Researcher: The target is a DUF3846 domain-containing protein from Microbacteriaceae: MANLRVHNDRLEVHLTPAEKSLALRGADVIVQRDDIRSAIITDDPWIWVRGIRRRGTEMPLVIAVGVWKTHSGSDFVLVKGKRQAVVLELSDGEFGRLVLSTSRAAELIDRLKVGGPSDDDAEADDAEPDADDFAQEETSGD

The starting design is a 64-residue minibinder: PPAYEKNLPDVQKEFYRHYSIQELLYKFYYRFMRDNGGASFDDFDAGLEKHIEDIFDEKARKLK

Structure prediction before any mutation:
């Protein structure tokens, strides 16, 4: 499950060490919020696993983590099972699209809006979202 | 935090020397499904994470 932190200026996709290794990657994925052109929710993320796998690991309909090359650029894919995903189209940077399994896609989209809540503010907030994936993503007490 | 996180790049390098990640995934999936019929996808995902972390802990100890 993607662990997402929404900062004031950027979106951080935290990859566990296992997810980094499945992606053949040593670093998290960071994109600028100003580069995010659109965000949609899909209940069928596997239709978004497209093109040629350039780097990463895939077992179709089970898990896909890594980079897929398409006509329009490189997609970073983190898709797990039947979980709902968010699809982010980007105007610049390393990737043209992110496809990320998350249980809180609607909350992510709300946070990405202008003036939406960010994790930069969440460390002062005494209320966490419910005990779902976002609560883990917003863990401020390392 | 897990000890391997301090040396993650070196631990990953050692991991890739010994494992094809694609083969590890398929072997783990089939073994998991054989041994844990009826388990949820979340259980599989957590099990895979744990499996890879255990390998990383072993590799991190060897790097000391």
């Amino acid at each position: 499950m993607a662990n997402l932190r929404v900062h004031n200026d950027r979106l951080e996709v935290h990859l566990t060490p296992a997810e980094k290794s499945l992606a053949l990657r040593g670093a998290d994925v960071i994109v600028q919020r100003d580069d995010i052109r659109s965000a949609i929710i899909t209940d069928d993320p596997w239709i978004w696993v497209r093109g040629i796998r350039r780097r990463g690991t895939e077992m179709p309909l089970v898990i896909a983590v890594g980079v897929w090359k398409t006509h329009s650029g490189s997609d970073f894919v983190l898709v797990k099972g039947k979980r709902q995903a968010v699809v982010l189209e980007l105007s610049d940077g390393e990737f043209g699209r992110l496809v990320l399994s998350t249980s809180r896609a609607a909350e992510l989209i709300d946070r990405l809006k202008v003036g939406g809540p960010s994790d930069d503010d969440a460390e002062a907030d005494d209320a966490e979202p419910d005990a779902d994936d976002f609560a883990q993503e917003e863990t401020s007490g390392d | 935090p897990p000890a391997y996180e301090k040396n993650l790049p070196d631990v990953q390098k050692e991991f890739y020397r010994h494992y094809s990640i694609q083969e590890l995934l398929y072997k783990f999936y089939y073994r998991f499904m054989r041994d844990n019929g009826g388990a949820s996808f979340d259980d599989f995902d957590a099990g895979l994470e744990k499996h890879i972390e255990d390998i990383f802990d072993e590799k991190a100890r060897k790097l000391k």

Where do they meet?

Modeller: All structures and outcomes here are computed, not measured. Binder helix 1 lies against target Pro17, Ser21 and Leu24, and helix 2 covers the strand around target Met59. Helix 3 runs from the target's Val62, Lys80 and Arg83 to its Ala18 and Leu22.

Researcher: Against the starting design, is Y16F with E49Q better, worse or a tie?

Modeller: A predicted tie, so the start remains the current lead. Binder Phe16 keeps its packing but lacks the hydroxyl that bonds to target Ser21's backbone. Binder Gln49 gives up a salt bridge to target Lys80 but escapes repulsion from Glu19, effects that may offset.

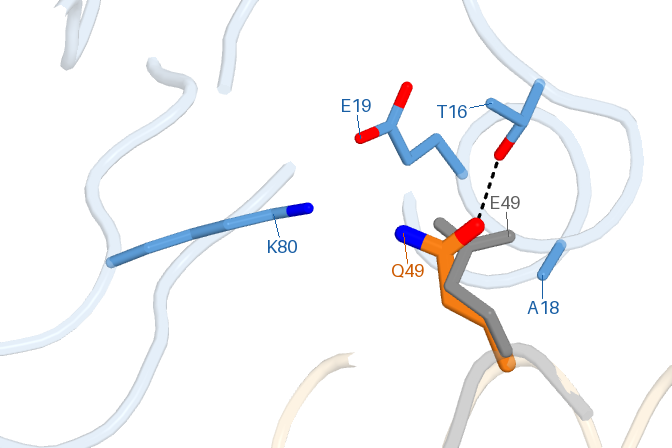
E49Q, old side chain gray and new orange, with target Thr16, Ala18, Glu19 and Lys80 in blue. Here and below, any dashes link polar atoms that lie close in one sampled model; the text counts only contacts that most of the models share.

Researcher: Does L48I compromise binding?

Modeller: Yes, predicted binding weakens. In binder helix 3, Leu48 only grazes target Leu22 and Ile63, and isoleucine makes no lasting contact. Its beta-branched shape may suit the helix less well.

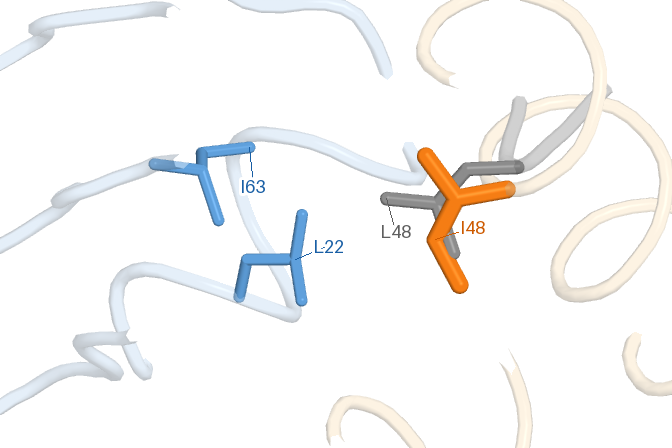
L48I beside target Leu22 and Ile63.

Researcher: Is D42F with D45P neutral?

Modeller: No, it is predicted to be highly detrimental. Both binder aspartates form salt bridges to target Arg83, and Asp45 also to Lys80. Without them, the candidate cannot be placed reliably. Lost charge pairing or a proline disrupting helix 3 could be responsible.

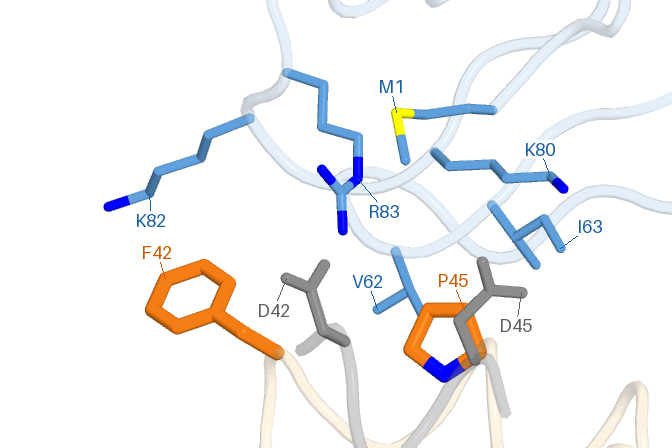
D42F and D45P near target Val62, Lys80 and Arg83.

Researcher: How does Y26F with F44Q alter the interaction?

Modeller: The predicted interaction is greatly diminished. Binder Tyr26 normally rests on target Met59, and binder Phe44 on target Val62, but this candidate's position is uncertain. Losing hydrophobic cover may matter, though the pair cannot apportion blame.

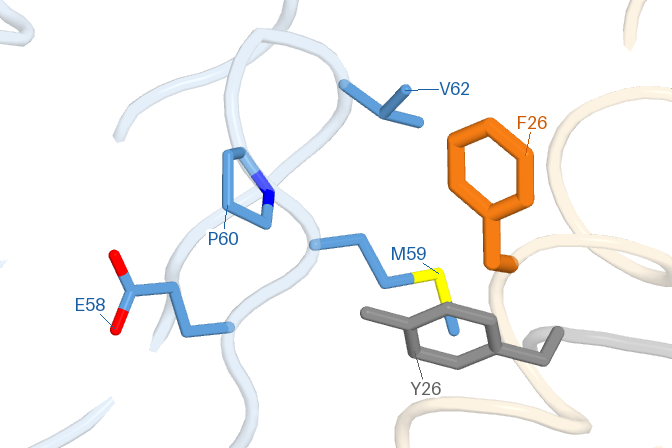
Y26F with target Glu58, Met59, Pro60 and Val62.

Researcher: Tell me plainly whether Y4F with I52V helps or harms.

Modeller: Neither, really, in the prediction. Phe4, in a binder loop, still meets target Pro17. The shorter Val52 keeps target Ala18 but loses Leu22, apparently a tolerable loss.

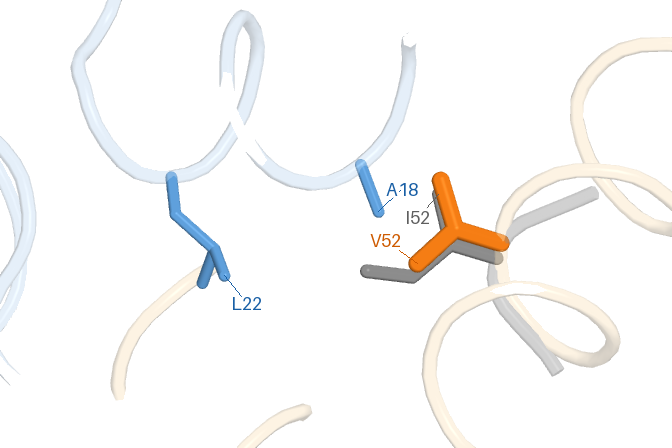
I52V beside target Ala18 and Leu22.

Researcher: Would you tag F44E better, worse or a tie?

Modeller: Far worse in predicted binding. The ring covering target Val62 is gone, and no dependable binding arrangement emerges. A charge probably fits this hydrophobic spot poorly, and the earlier glutamine candidate is consistent with a need for nonpolar packing.

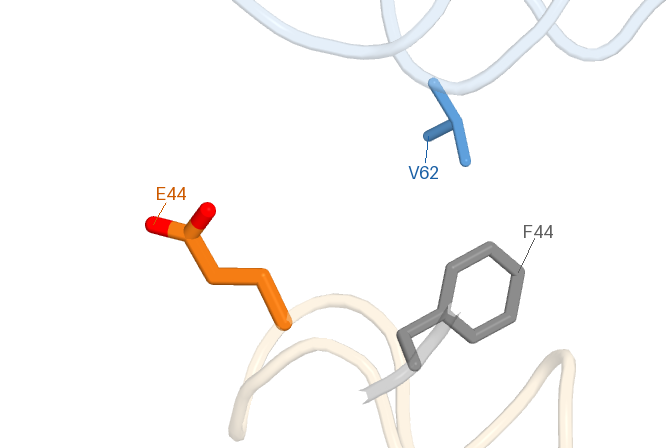
F44E by target Val62, with the variant laid onto the earlier design's pose.

Researcher: Does Y16W with Q22N compromise binding?

Modeller: Yes, it is predicted to. Binder Trp16 preserves tyrosine's contacts with target Ser21 and Leu24, but the shorter Asn22 in helix 2 loses the hydrogen bond to target Glu58's backbone. Binder Gln12 also releases target Arg25. These losses may outweigh new packing elsewhere.

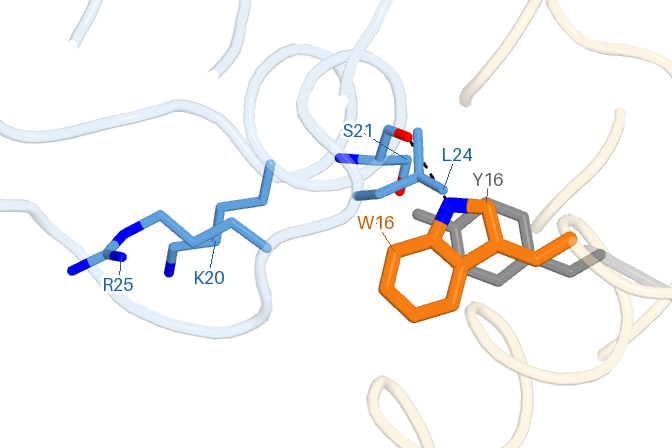
Y16W among target Lys20, Ser21, Leu24 and Arg25.

Researcher: Is I21P a neutral mutation?

Modeller: No, it brings a large predicted benefit and becomes the current lead. Binder Ile21 sits against target Leu22, whereas proline only brushes target Ser21, Leu22 and Thr57. Contacts do not explain the gain. Proline may stabilize the beginning of helix 2.

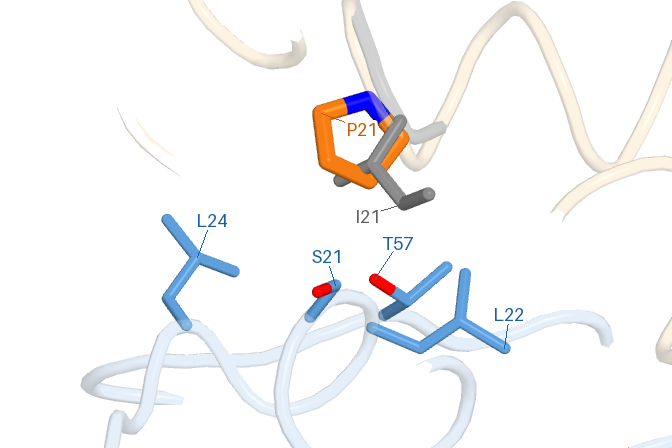
I21P near target Ser21, Leu22, Leu24 and Thr57.

Researcher: With I21P carried forward, how does D45R alter the interaction?

Modeller: The modelled interaction is diminished. Binder Asp45's salt bridges to target Lys80 and Arg83 give way to a positive charge near Arg83, which probably repels it.

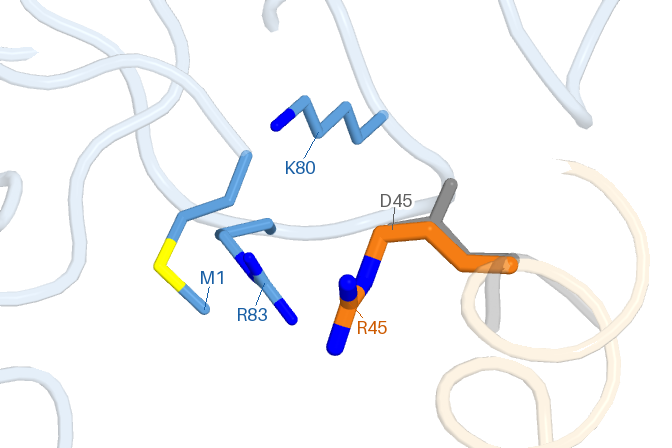
D45R with target Met1, Lys80 and Arg83.

Researcher: Does Q12S with D45Y help or harm?

Modeller: It harms predicted binding greatly. In binder helix 1, Ser12 loses glutamine's hydrogen bonds to target Ser21 and the Arg25 backbone. Binder Tyr45 lies against target Ile63 and Lys80 but cannot form salt bridges. Either loss could contribute.

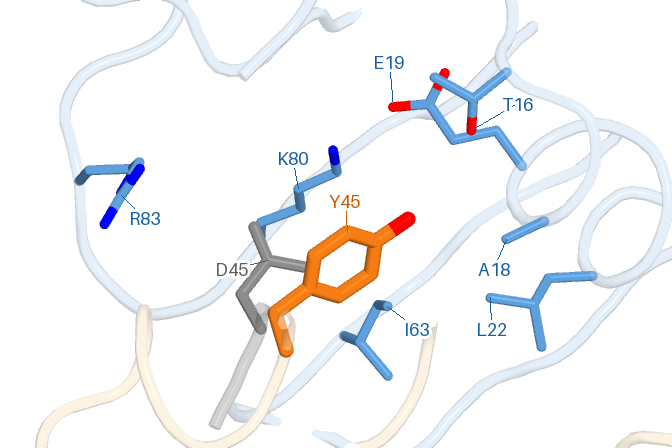
D45Y near target Ile63, Lys80 and Arg83.

Researcher: Better, worse or a tie for Y16Q with E49D?

Modeller: Worse, by prediction. Binder Gln16 keeps target Leu24 but loses Ser21, while the shorter Asp49 no longer bonds to target Thr16. Binder Gln12's hydrogen bonds also disappear, so the cost may be shared.

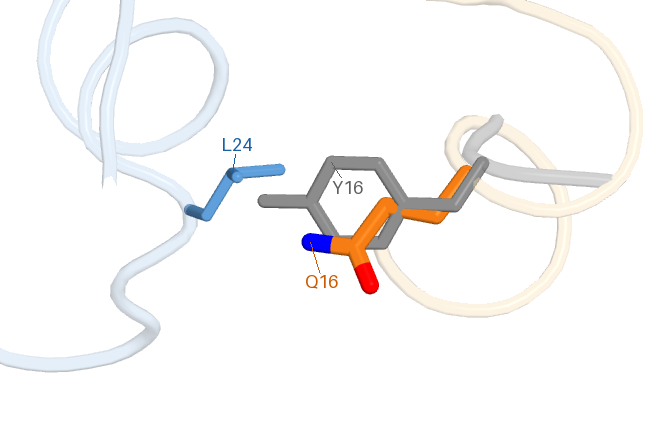
Y16Q by target Leu24, with the old binder laid onto the new pose.

Researcher: Does D45R with F56H compromise binding?

Modeller: No, it is predicted to roughly match the current lead, which stays. Binder Arg45 again faces target Arg83, but His56 keeps phenylalanine's contact with target Pro17 and adds a hydrogen bond to Ser21. Since D45R alone fares worse, histidine may compensate, though helix 1 contacts also shift.

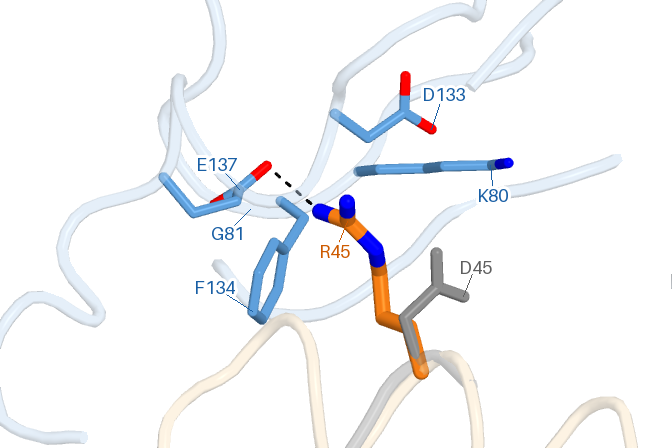
D45R with target Lys80, Gly81, Asp133, Phe134 and Glu137, the old binder laid onto the new pose.

Researcher: Is L8F with G37P neutral?

Modeller: No, it is predicted to be beneficial, and both mutations join the current lead. Binder Phe8 meets target Pro17 as leucine does, and binder Phe56 gains target Ala18. Binder loop position 37 has no persistent target contact either way. A broader ring or a stiffer loop could explain the gain.

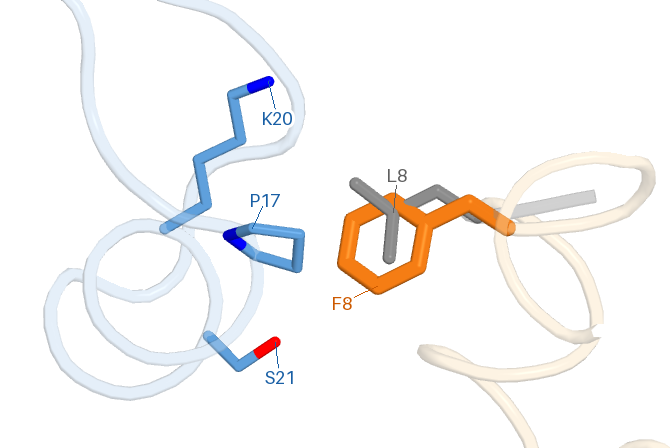
L8F beside target Pro17, Lys20 and Ser21.

Researcher: What does Y4F with F41D do to the interaction?

Modeller: It leaves predicted binding about the same, so neither is kept. Binder Phe4 retains target Pro17. In helix 3, Asp41 trades the ring's packing around target Val62 and Lys80 for backbone-mediated hydrogen bonds with target Lys82 and Arg83. These may compensate, even though binder Asp45 loses its Lys80 salt bridge.

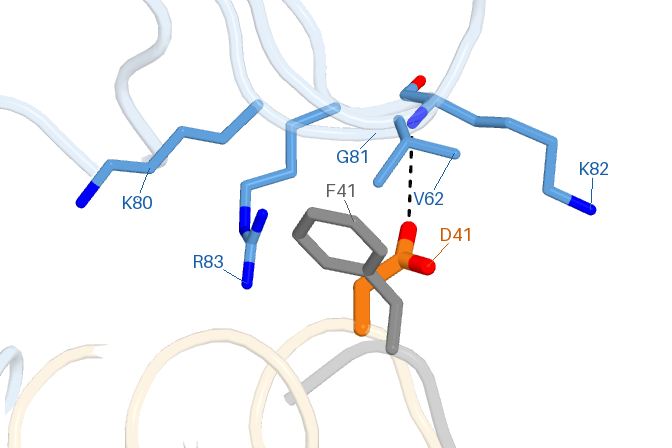
F41D among target Val62, Lys80, Gly81, Lys82 and Arg83.

Researcher: Plainly, does F8I with F41Y help or harm?

Modeller: It harms predicted binding. Binder Ile8 loses hold of target Pro17. Binder Tyr41 keeps most of phenylalanine's packing and adds a hydrogen bond to target Val62's backbone. That makes F8I the likelier cause, but no candidate isolates it.

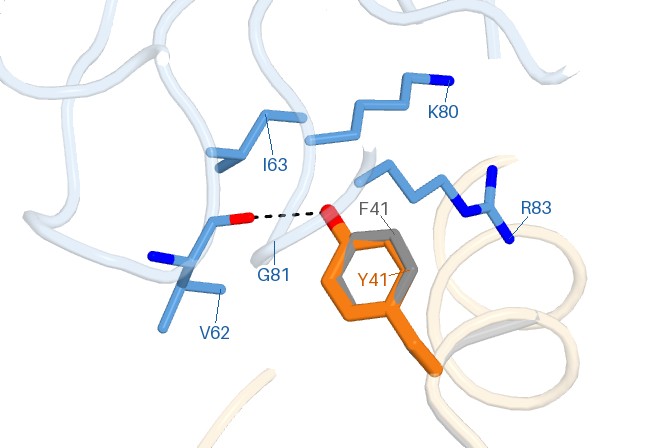
F41Y near target Val62, Lys80, Gly81 and Arg83, with the old binder laid onto the new pose.

Researcher: Is Q22S with I52W better, worse or a tie?

Modeller: Far worse, as modelled. Binder Ser22 keeps the bond to target Glu58's backbone. Binder Trp52 leaves target Leu22 and spreads onto Pro17 and Ser21, while binder Tyr4 and Phe8 lose Pro17 and Gln12 loses its Ser21 bond. The bulky ring may crowd them out.

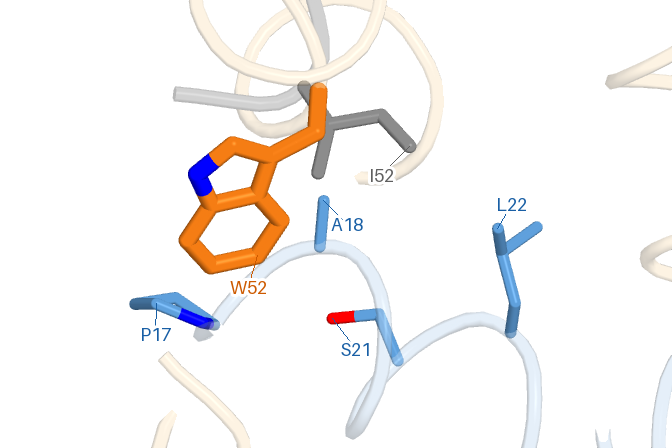
I52W among target Pro17, Ala18, Ser21 and Leu22.

Researcher: Which candidate is best overall?

Modeller: The one carrying L8F, I21P and G37P, predicted to bind far better than the start, with a confidently modelled interface: PPAYEKNFPDVQKEFYRHYSPQELLYKFYYRFMRDNPGASFDDFDAGLEKHIEDIFDEKARKLK

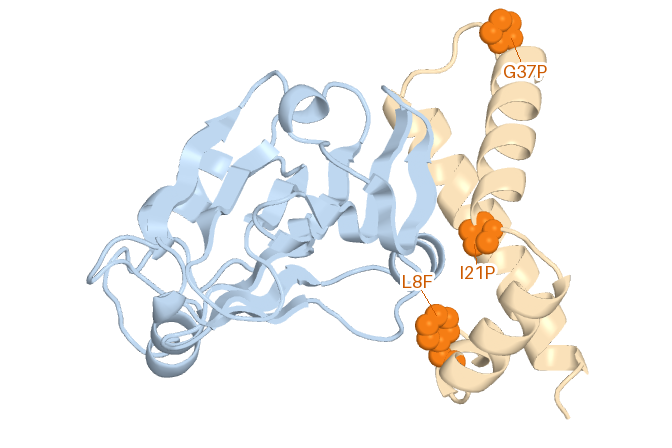
The final complex, target pale blue and binder pale orange, with side chains changed from the start as orange spheres.

Researcher: What does this target want from a binder?

Modeller: The predictions favor hydrophobic cover: binder Tyr4, Phe8 and Phe56 around target Pro17, and binder Leu25, Tyr26, Tyr29, Tyr30 and Phe44 across target Met59 and Val62. They favor hydrogen bonding from binder Gln12, Tyr16 and Gln22, and an acidic residue at 45 facing target Lys80 and Arg83. Proline suits binder position 21 and possibly 37, while 41 can accommodate phenylalanine or aspartate.

They argue against a charge at binder position 44, isoleucine at 48 and arginine alone at 45. Paired mutations also suggest avoiding glutamine at 44, proline within helix 3, a short side chain at 12 and a bulky one at 52.